Substitutions in a minibinder against a DUF4878 domain-containing protein

A phenylalanine on one of the target's helices marks this binding site, where it meets two aromatic side chains of the starting binder. The target is a DUF4878 domain-containing protein from an Actinomycetes bacterium, and the binder is a 65-residue minibinder with two helices. All structures and binding effects described here are computed rather than measured.

Target sequence: MRRLALLFVASLALAACGSSSQTSTNGDAAAKAQIKSAYQKFFSGQTSVSDRVSLLQNGPQFKTAIQALASNPLAKNVNVAVSSVRLEGANEAKVVYTVKLGSAGLPKQTGTAVRENGTWKVGYASLCRLVALQGSTPPACKP

Starting binder sequence: NPEYEKAFIAFVVAIIRQQIADIRRRLRRRRRKKGKSKEEKAEERELEQLLQQALEFLRELEALQ

Predicted structure:
């Protein structure tokens, strides 16, 4: 009587394909480039009224003010530098940027980008954040 | 929409005020320095011109609020 029972049960651990989507690596770079472009165009003094409206979340709500301020010569010297973009899901991002007027620049700011109907736009919360630093909260910026 | 329009004007005011503060800080540094070069004097004049333009624009914006 000699029991040779070595049953190695090979447990096939099915590696669950992680839902961590590596599917967006090329999509992530494209999204970041689009967000950077949206910020650069939105803040550029050379951008048309219609394009600036289209680059802002809820942009049509701002159209009259964007149009009224477009003719000021000082606004034509405004630009932005985007330092970083961090995607936060498929339709949101955080953006670090600096608004410039000629050689004068502001401190780095944190803003948002949102994707609406397949198009990346400047989040209007970015405007509200700058306004809040001045100690005011316009009604449109209240939650 | 009037409420969004007010928010946009306030946003532009916030930007201009921050730029004025930055220009003023740069001018204070320049004005304390002795023996400035021609380039440094030209930069100071440019900052002074930008400041006056920014202050005029701010007055116009504040009149809209």
């Amino acid at each position: 009587m000699r029991r040779l029972a070595l049953l190695f049960v090979a447990s096939l651990a099915l590696a669950a394909c992680g839902s961590s989507s590596q599917t967006s690596t090329n999509g992530d770079a494209a999204a970041k480039a689009q967000i950077k472009s949206a910020y650069q165009k939105f803040f550029s003094g050379q951008t048309s009224v219609s394009d600036r409206v289209s680059l802002l979340q809820n942009g049509p709500q701002f159209k009259t003010a964007i149009q009224a301020l477009a003719s000021n010569p000082l606004a034509k010297n405004v630009n932005v530098a985007v330092s970083s973009v961090r995607l936060e899901g498929a339709n949101e991002a955080k953006v670090v940027y600096t608004v410039k007027l000629g050689s004068a620049g502001l401190p780095k700011q944190t803003g948002t980008a949102v994707r609406e109907n397949g198009t990346w736009k400047v989040g209007y919360a970015s405007l509200c954040r700058l306004v809040a630093l001045q100690g005011s909260t316009p009604p449109a910026c209240k939650p | 929409n009037p409420e969004y329009e007010k928010a946009f004007i306030a946003f532009v005011v916030a930007i201009i005020r921050q730029q004025i503060a930055d220009i003023r800080r740069r001018l204070r540094r320049r004005r304390r320095k002795k023996g400035k070069s021609k380039e440094e004097k030209a930069e100071e004049r440019e900052l002074e011109q930008l400041l006056q333009q920014a202050l005029e624009f701010l007055r116009e914006l504040e009149a809209l609020q």

That phenylalanine is target Phe62, and its partners are binder Tyr4 and Phe8. The binder's first helix makes most of the contacts, running from Phe62 past target Leu69, Leu127 and Leu130 to the loop around Ala104. Each design modifies the best design so far, and its substitutions are carried forward only where stated.

The first design makes Glu3→Ile early in the first helix, where the glutamate rests on target Pro139. If this substitution is applied, binding is predicted to stay flat. The isoleucine keeps that contact and adds target Ala140, apparently too small a change in buried surface to matter.

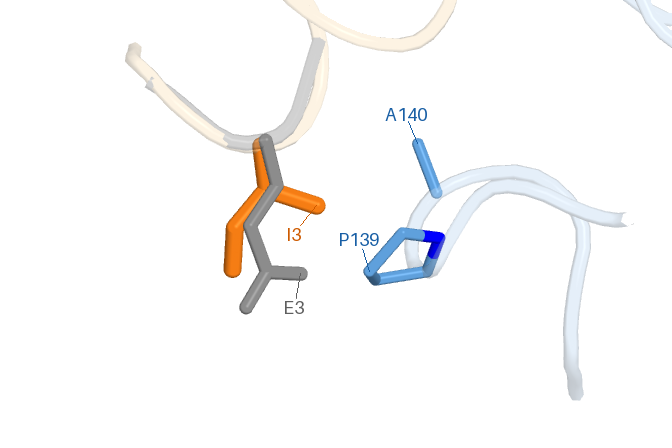
Glu3→Ile beside target Pro139 and Ala140, with the old side chain in gray, the new one in orange and target residues in blue. The close-ups each come from a single predicted structure, whose polar contacts are dashed; the description keeps to bonds found in a majority of the models.

Gln18→Ile replaces a glutamine lying against target Leu106. Think of it as neutral for predicted binding. The isoleucine touches the same leucine, while contacts shift elsewhere: binder Glu5 gains a hydrogen bond to the backbone of target Thr64, and binder Arg26 loses one to the backbone of Ser103. These changes may offset each other.

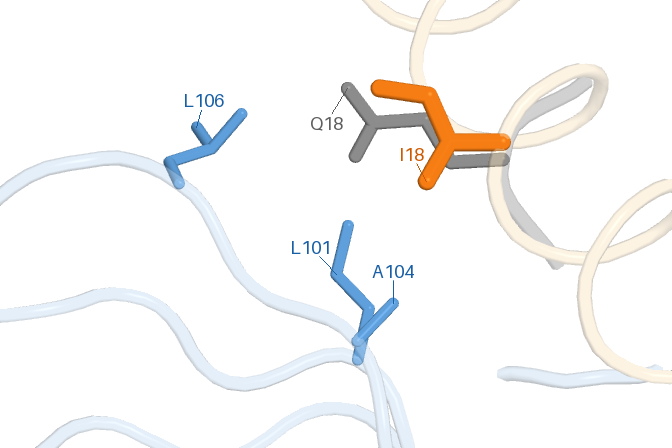
Gln18→Ile near target Leu101, Ala104 and Leu106, with the old binder laid onto the new pose.

In the second helix, Leu61→Ile alters a residue touching target Leu69. The resulting binder is a comparable predicted hit to the best design so far. The contact persists, suggesting that either branching pattern fits here.

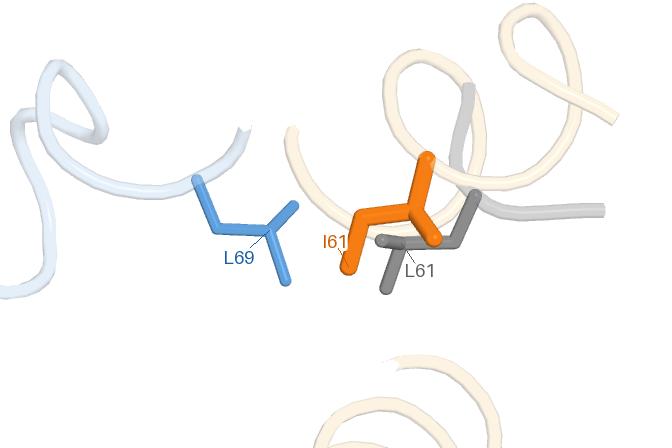
Leu61→Ile beside target Leu69.

Glu5→Asp shortens a first-helix side chain that hydrogen-bonds to target Thr64 and lies against Thr64 and Ala65. With this substitution, predicted binding goes up sharply. The aspartate still touches both residues but now bonds to the backbone of Ala65. Its shorter reach probably suits that backbone, with less flexibility to give up on binding. Asp5 is carried forward.

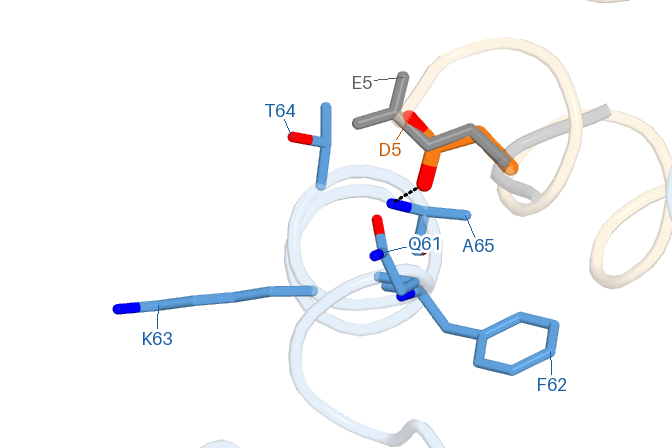
Glu5→Asp beside the target segment from Gln61 to Ala65.

Val12→Leu enlarges a residue partway along the first helix that sits against target Leu69. Think of it as a large downgrade to predicted binding. The leucine still meets Leu69, and binder Phe8 newly reaches target Phe42, so the contacts alone do not explain the drop. The longer side chain may crowd a closely fitted spot. Val12 stays.

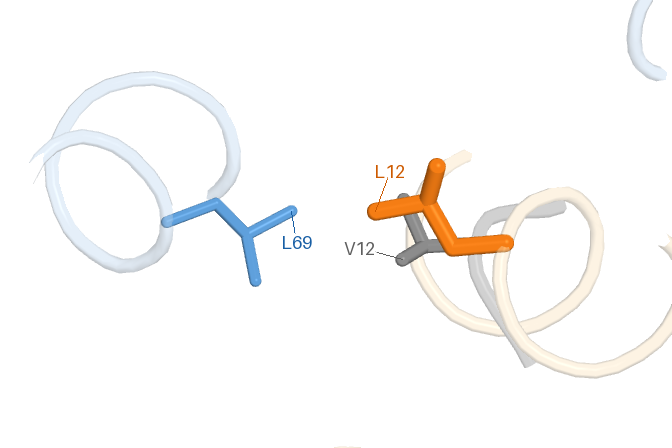
Val12→Leu beside target Leu69.

Further along the helix, Gln19→Tyr replaces a glutamine touching Leu101 on a target strand. This binder is a stronger predicted hit than the best design so far. The tyrosine contacts target Leu74 and Ala104 as well as Leu101, although binder Arg26 loses its bond to the target Ser103 backbone. A broad ring probably covers this nonpolar patch better than an amide does. Tyr19 is carried forward.

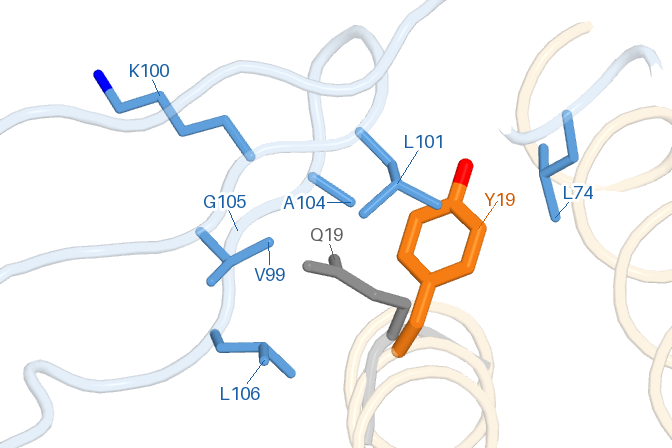
Gln19→Tyr among target Leu74, Val99, Leu101, Ala104 and Leu106.

Asn1→Ser changes the binder's first residue, which rests on target Gln61 and hydrogen-bonds to it. If serine is placed here, binding is expected to stay level. The packing is lost but the hydrogen bonds remain, including one between the two backbones, so a small polar residue seems sufficient.

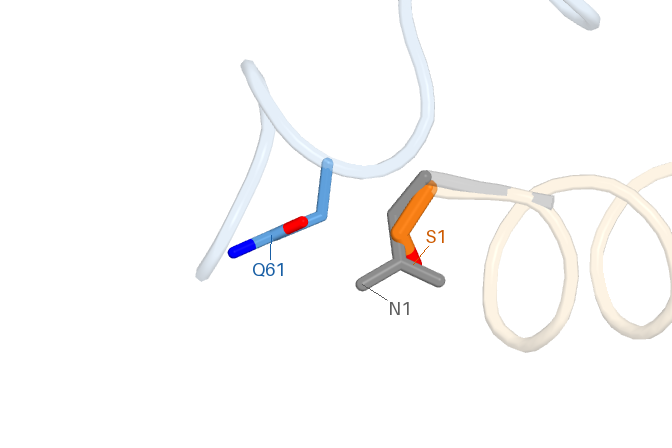
Asn1→Ser beside target Gln61.

Tyr4→Phe removes the hydroxyl from a ring lying against target Gln61, Phe62 and Ala140. Think of this as a neutral substitution for modelled binding. Phenylalanine keeps the same partners, which suggests that the hydroxyl contributes little.

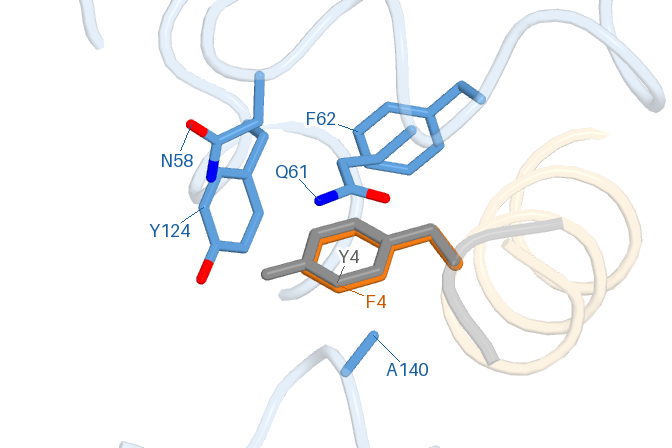
Tyr4→Phe among target Asn58, Gln61, Phe62, Tyr124 and Ala140.

Tyr4→Asn exchanges that same ring, with its contacts to target Gln61, Phe62 and Ala140, for a small amide. This binder is a weaker predicted hit than the best design so far. The asparagine no longer reaches Ala140, while binder Ile9 picks up target Ala65. Since phenylalanine is tolerated, the missing ring surface is the likely cause. Tyr4 stays.

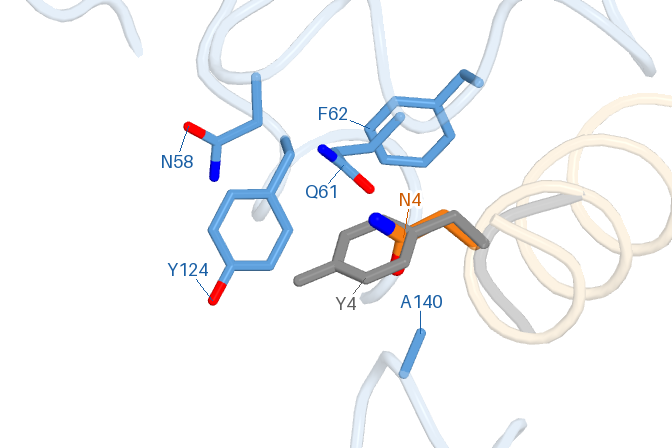
Tyr4→Asn among target Asn58, Gln61, Phe62, Tyr124 and Ala140.

Ala10→Gln lengthens a first-helix residue touching target Val131. If it is applied, computed binding stays about the same. The glutamine adds contact with target Pro138 and a hydrogen bond to Ser136, while binder Gln18 loses a bond to target Gln109. The cost of ordering and desolvating a flexible amide may cancel any gain.

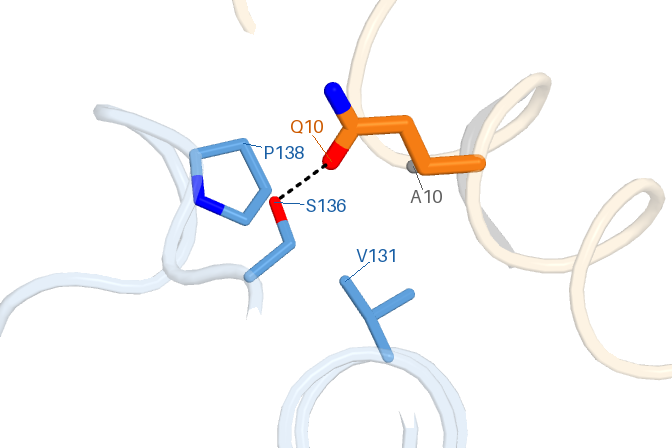
Ala10→Gln near target Val131, Ser136 and Pro138.

Arg17→Leu removes a charged first-helix side chain that leans on target Gln134. Think of it as making little difference to predicted binding. The leucine only grazes Gln134, and binder Arg26 regains its bond to the target Ser103 backbone. The arginine at position 17 appears dispensable.

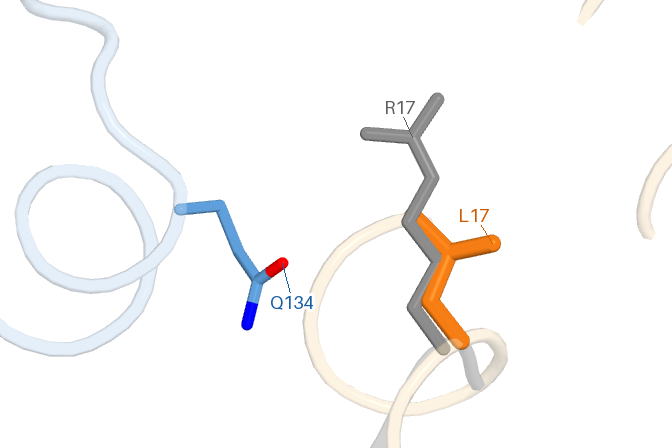
Arg17→Leu beside target Gln134.

Glu60→His alters a second-helix residue that just brushes target Asn72. The binder with histidine is predicted to be on a par with the best design so far. It makes no lasting target contact at this position, consistent with a place at the margin of the interface.

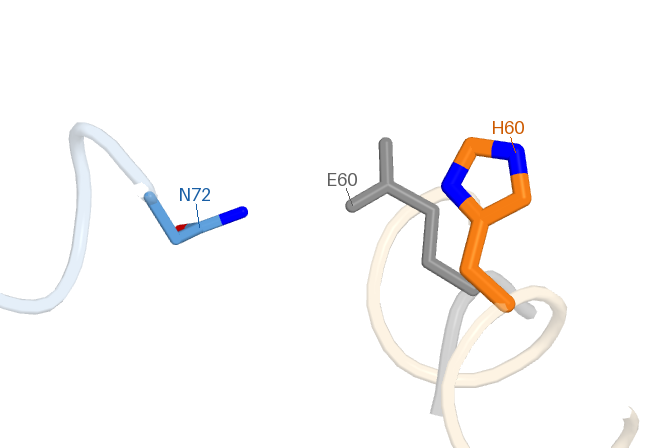
Glu60→His near target Asn72.

The next design combines Phe8→Tyr and Tyr19→Phe. Binder Phe8 sits among target Phe62, Ala65, Ile66, Leu69 and Leu127, while Tyr19 touches target Leu74, Leu101 and Ala104. If both substitutions are applied, predicted binding goes up. Tyr8 keeps the same neighbors, whereas Phe19 settles against target Val99, Lys100, Leu101, Gly105 and Leu106. Nearby, binder Asp22 gains a hydrogen bond to the target Gly105 backbone, and binder Ile23 and Arg26 meet Ala104, though some contacts elsewhere are lost. A closer fit along this strand and loop may explain the gain, but neither substitution can be credited alone. Both are carried forward.

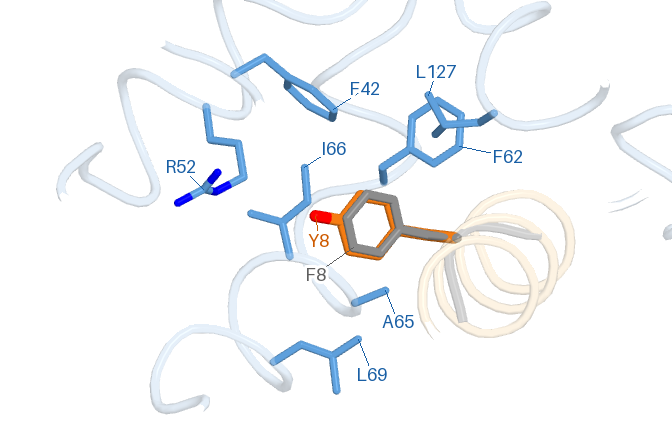
Phe8→Tyr among target Phe42, Arg52, Phe62, Ala65, Ile66, Leu69 and Leu127.

Another pair is Phe11→Lys and Phe19→Pro. Binder Phe11 lies among target Phe42, Phe43, Leu127 and Leu130, and Phe19 covers the strand and loop around target Leu101. Think of the pair as a severe downgrade to predicted binding. The binder can no longer be placed reliably on the target, so its contacts are unknown. Lysine would bring a charge into a hydrophobic cluster, and proline would remove a ring contact and could distort the helix. Either or both may be responsible, and neither is kept.

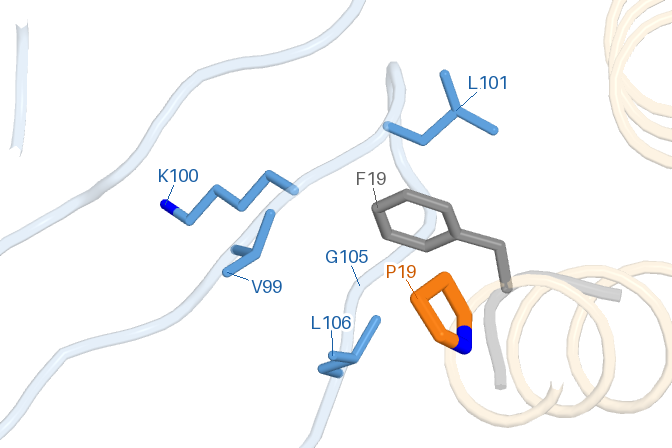
Phe19→Pro near target Val99, Lys100, Leu101, Gly105 and Leu106, with the variant laid onto the earlier design's pose.

Asp22→Glu extends the side chain that hydrogen-bonds to the backbone of target Gly105. This binder is a comparable predicted hit to the best design so far. The glutamate loses the bond and only skims Ala104 and Gly105. Some neighboring contacts lapse while binder Phe57 gains target Leu74, and the bond does not appear essential.

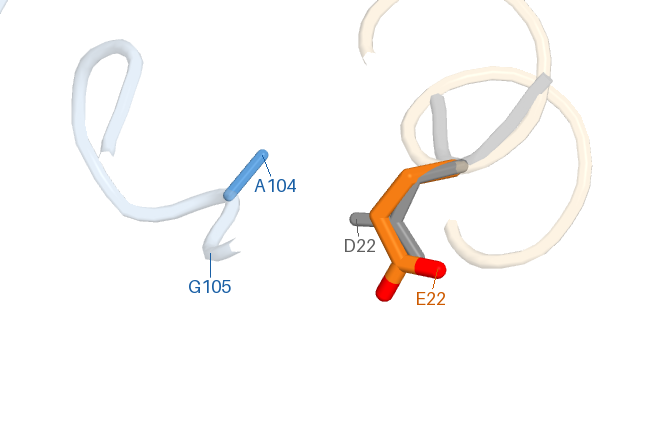
Asp22→Glu beside target Ala104 and Gly105.

Ala14→Val adds bulk to a first-helix residue touching target Gln134. With valine here, binding is predicted to hold steady. The side chain also reaches target Leu130, and binder Asp5 regains contact with target Thr64. There seems to be room for a larger residue but little reward for filling it.

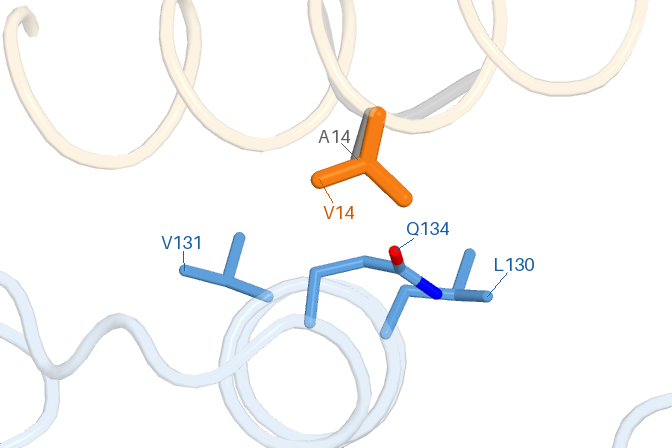
Ala14→Val near target Leu130, Val131 and Gln134.

Phe19→Leu replaces the ring spanning target Val99, Lys100, Leu101, Gly105 and Leu106. Think of it as neutral for expected binding. Leucine gives up Val99 and Lys100 but holds the rest, suggesting that nonpolar coverage matters more here than aromaticity.

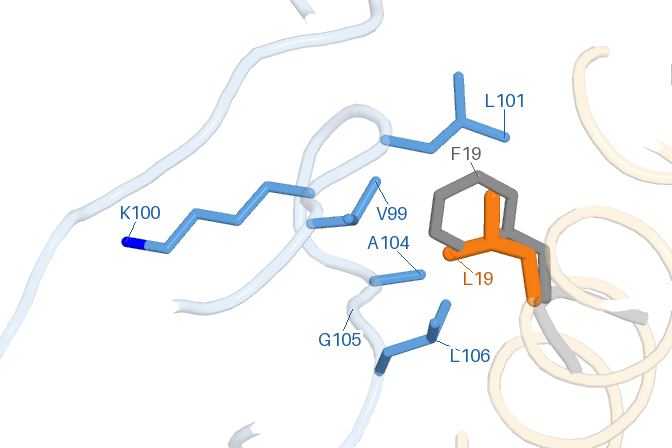
Phe19→Leu among target Val99, Lys100, Leu101, Ala104, Gly105 and Leu106.

Asp5→Ser and Arg26→Asp come together, toward opposite ends of the first helix. Binder Asp5 touches target Ala65 and bonds to its backbone, and Arg26 rests on target Ala104. The binder with both substitutions is a weaker predicted hit than the best design so far. Ser5 makes only glancing contact with target Thr64 and Ala65, and Asp26 has no stable partner. The second helix also loses contacts with target Ser103 and Asn77. Losing the Asp5 bond is a plausible cause, but the two effects cannot be separated. Neither substitution is kept.

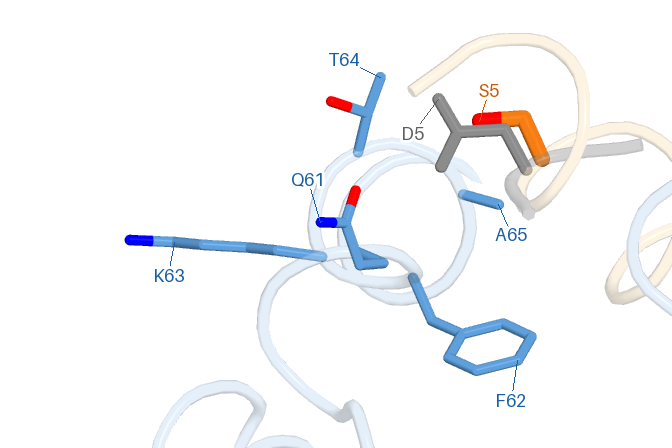
Asp5→Ser beside the target segment from Gln61 to Ala65.

The best design overall carries Glu5→Asp, Phe8→Tyr and Gln19→Phe, and is predicted to bind far better than the starting binder, with a confidently modelled interface.

Final binder sequence: NPEYDKAYIAFVVAIIRQFIADIRRRLRRRRRKKGKSKEEKAEERELEQLLQQALEFLRELEALQ

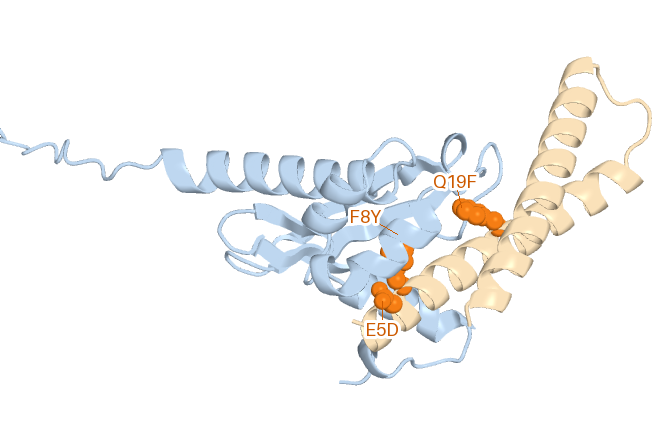
The final complex, with the target in pale blue, the binder in pale orange and the side chains that differ from the start as orange spheres.

For this target, the predictions favor a helix with a closely fitted hydrophobic face and a short polar anchor. Binder position 5 supplies the anchor, preferably an aspartate bonding to the target Ala65 backbone. Position 4 favors a ring, tyrosine or phenylalanine, against target Phe62 and Ala140. Aromatic residues at 8 and 11 occupy the hydrophobic surface around target Leu127, although neither position is varied alone. Position 12 favors valine over leucine against target Leu69, and position 19 a sizable nonpolar side chain, such as phenylalanine or leucine, against target Leu101 and Leu106. The substitutions tried at binder positions 1, 3, 10, 14, 17, 18, 22, 60 and 61 change predicted binding little, even when they add contacts. The predictions argue against a small amide at 4, extra bulk at 12, lysine at 11 together with proline at 19, and serine at 5 together with aspartate at 26.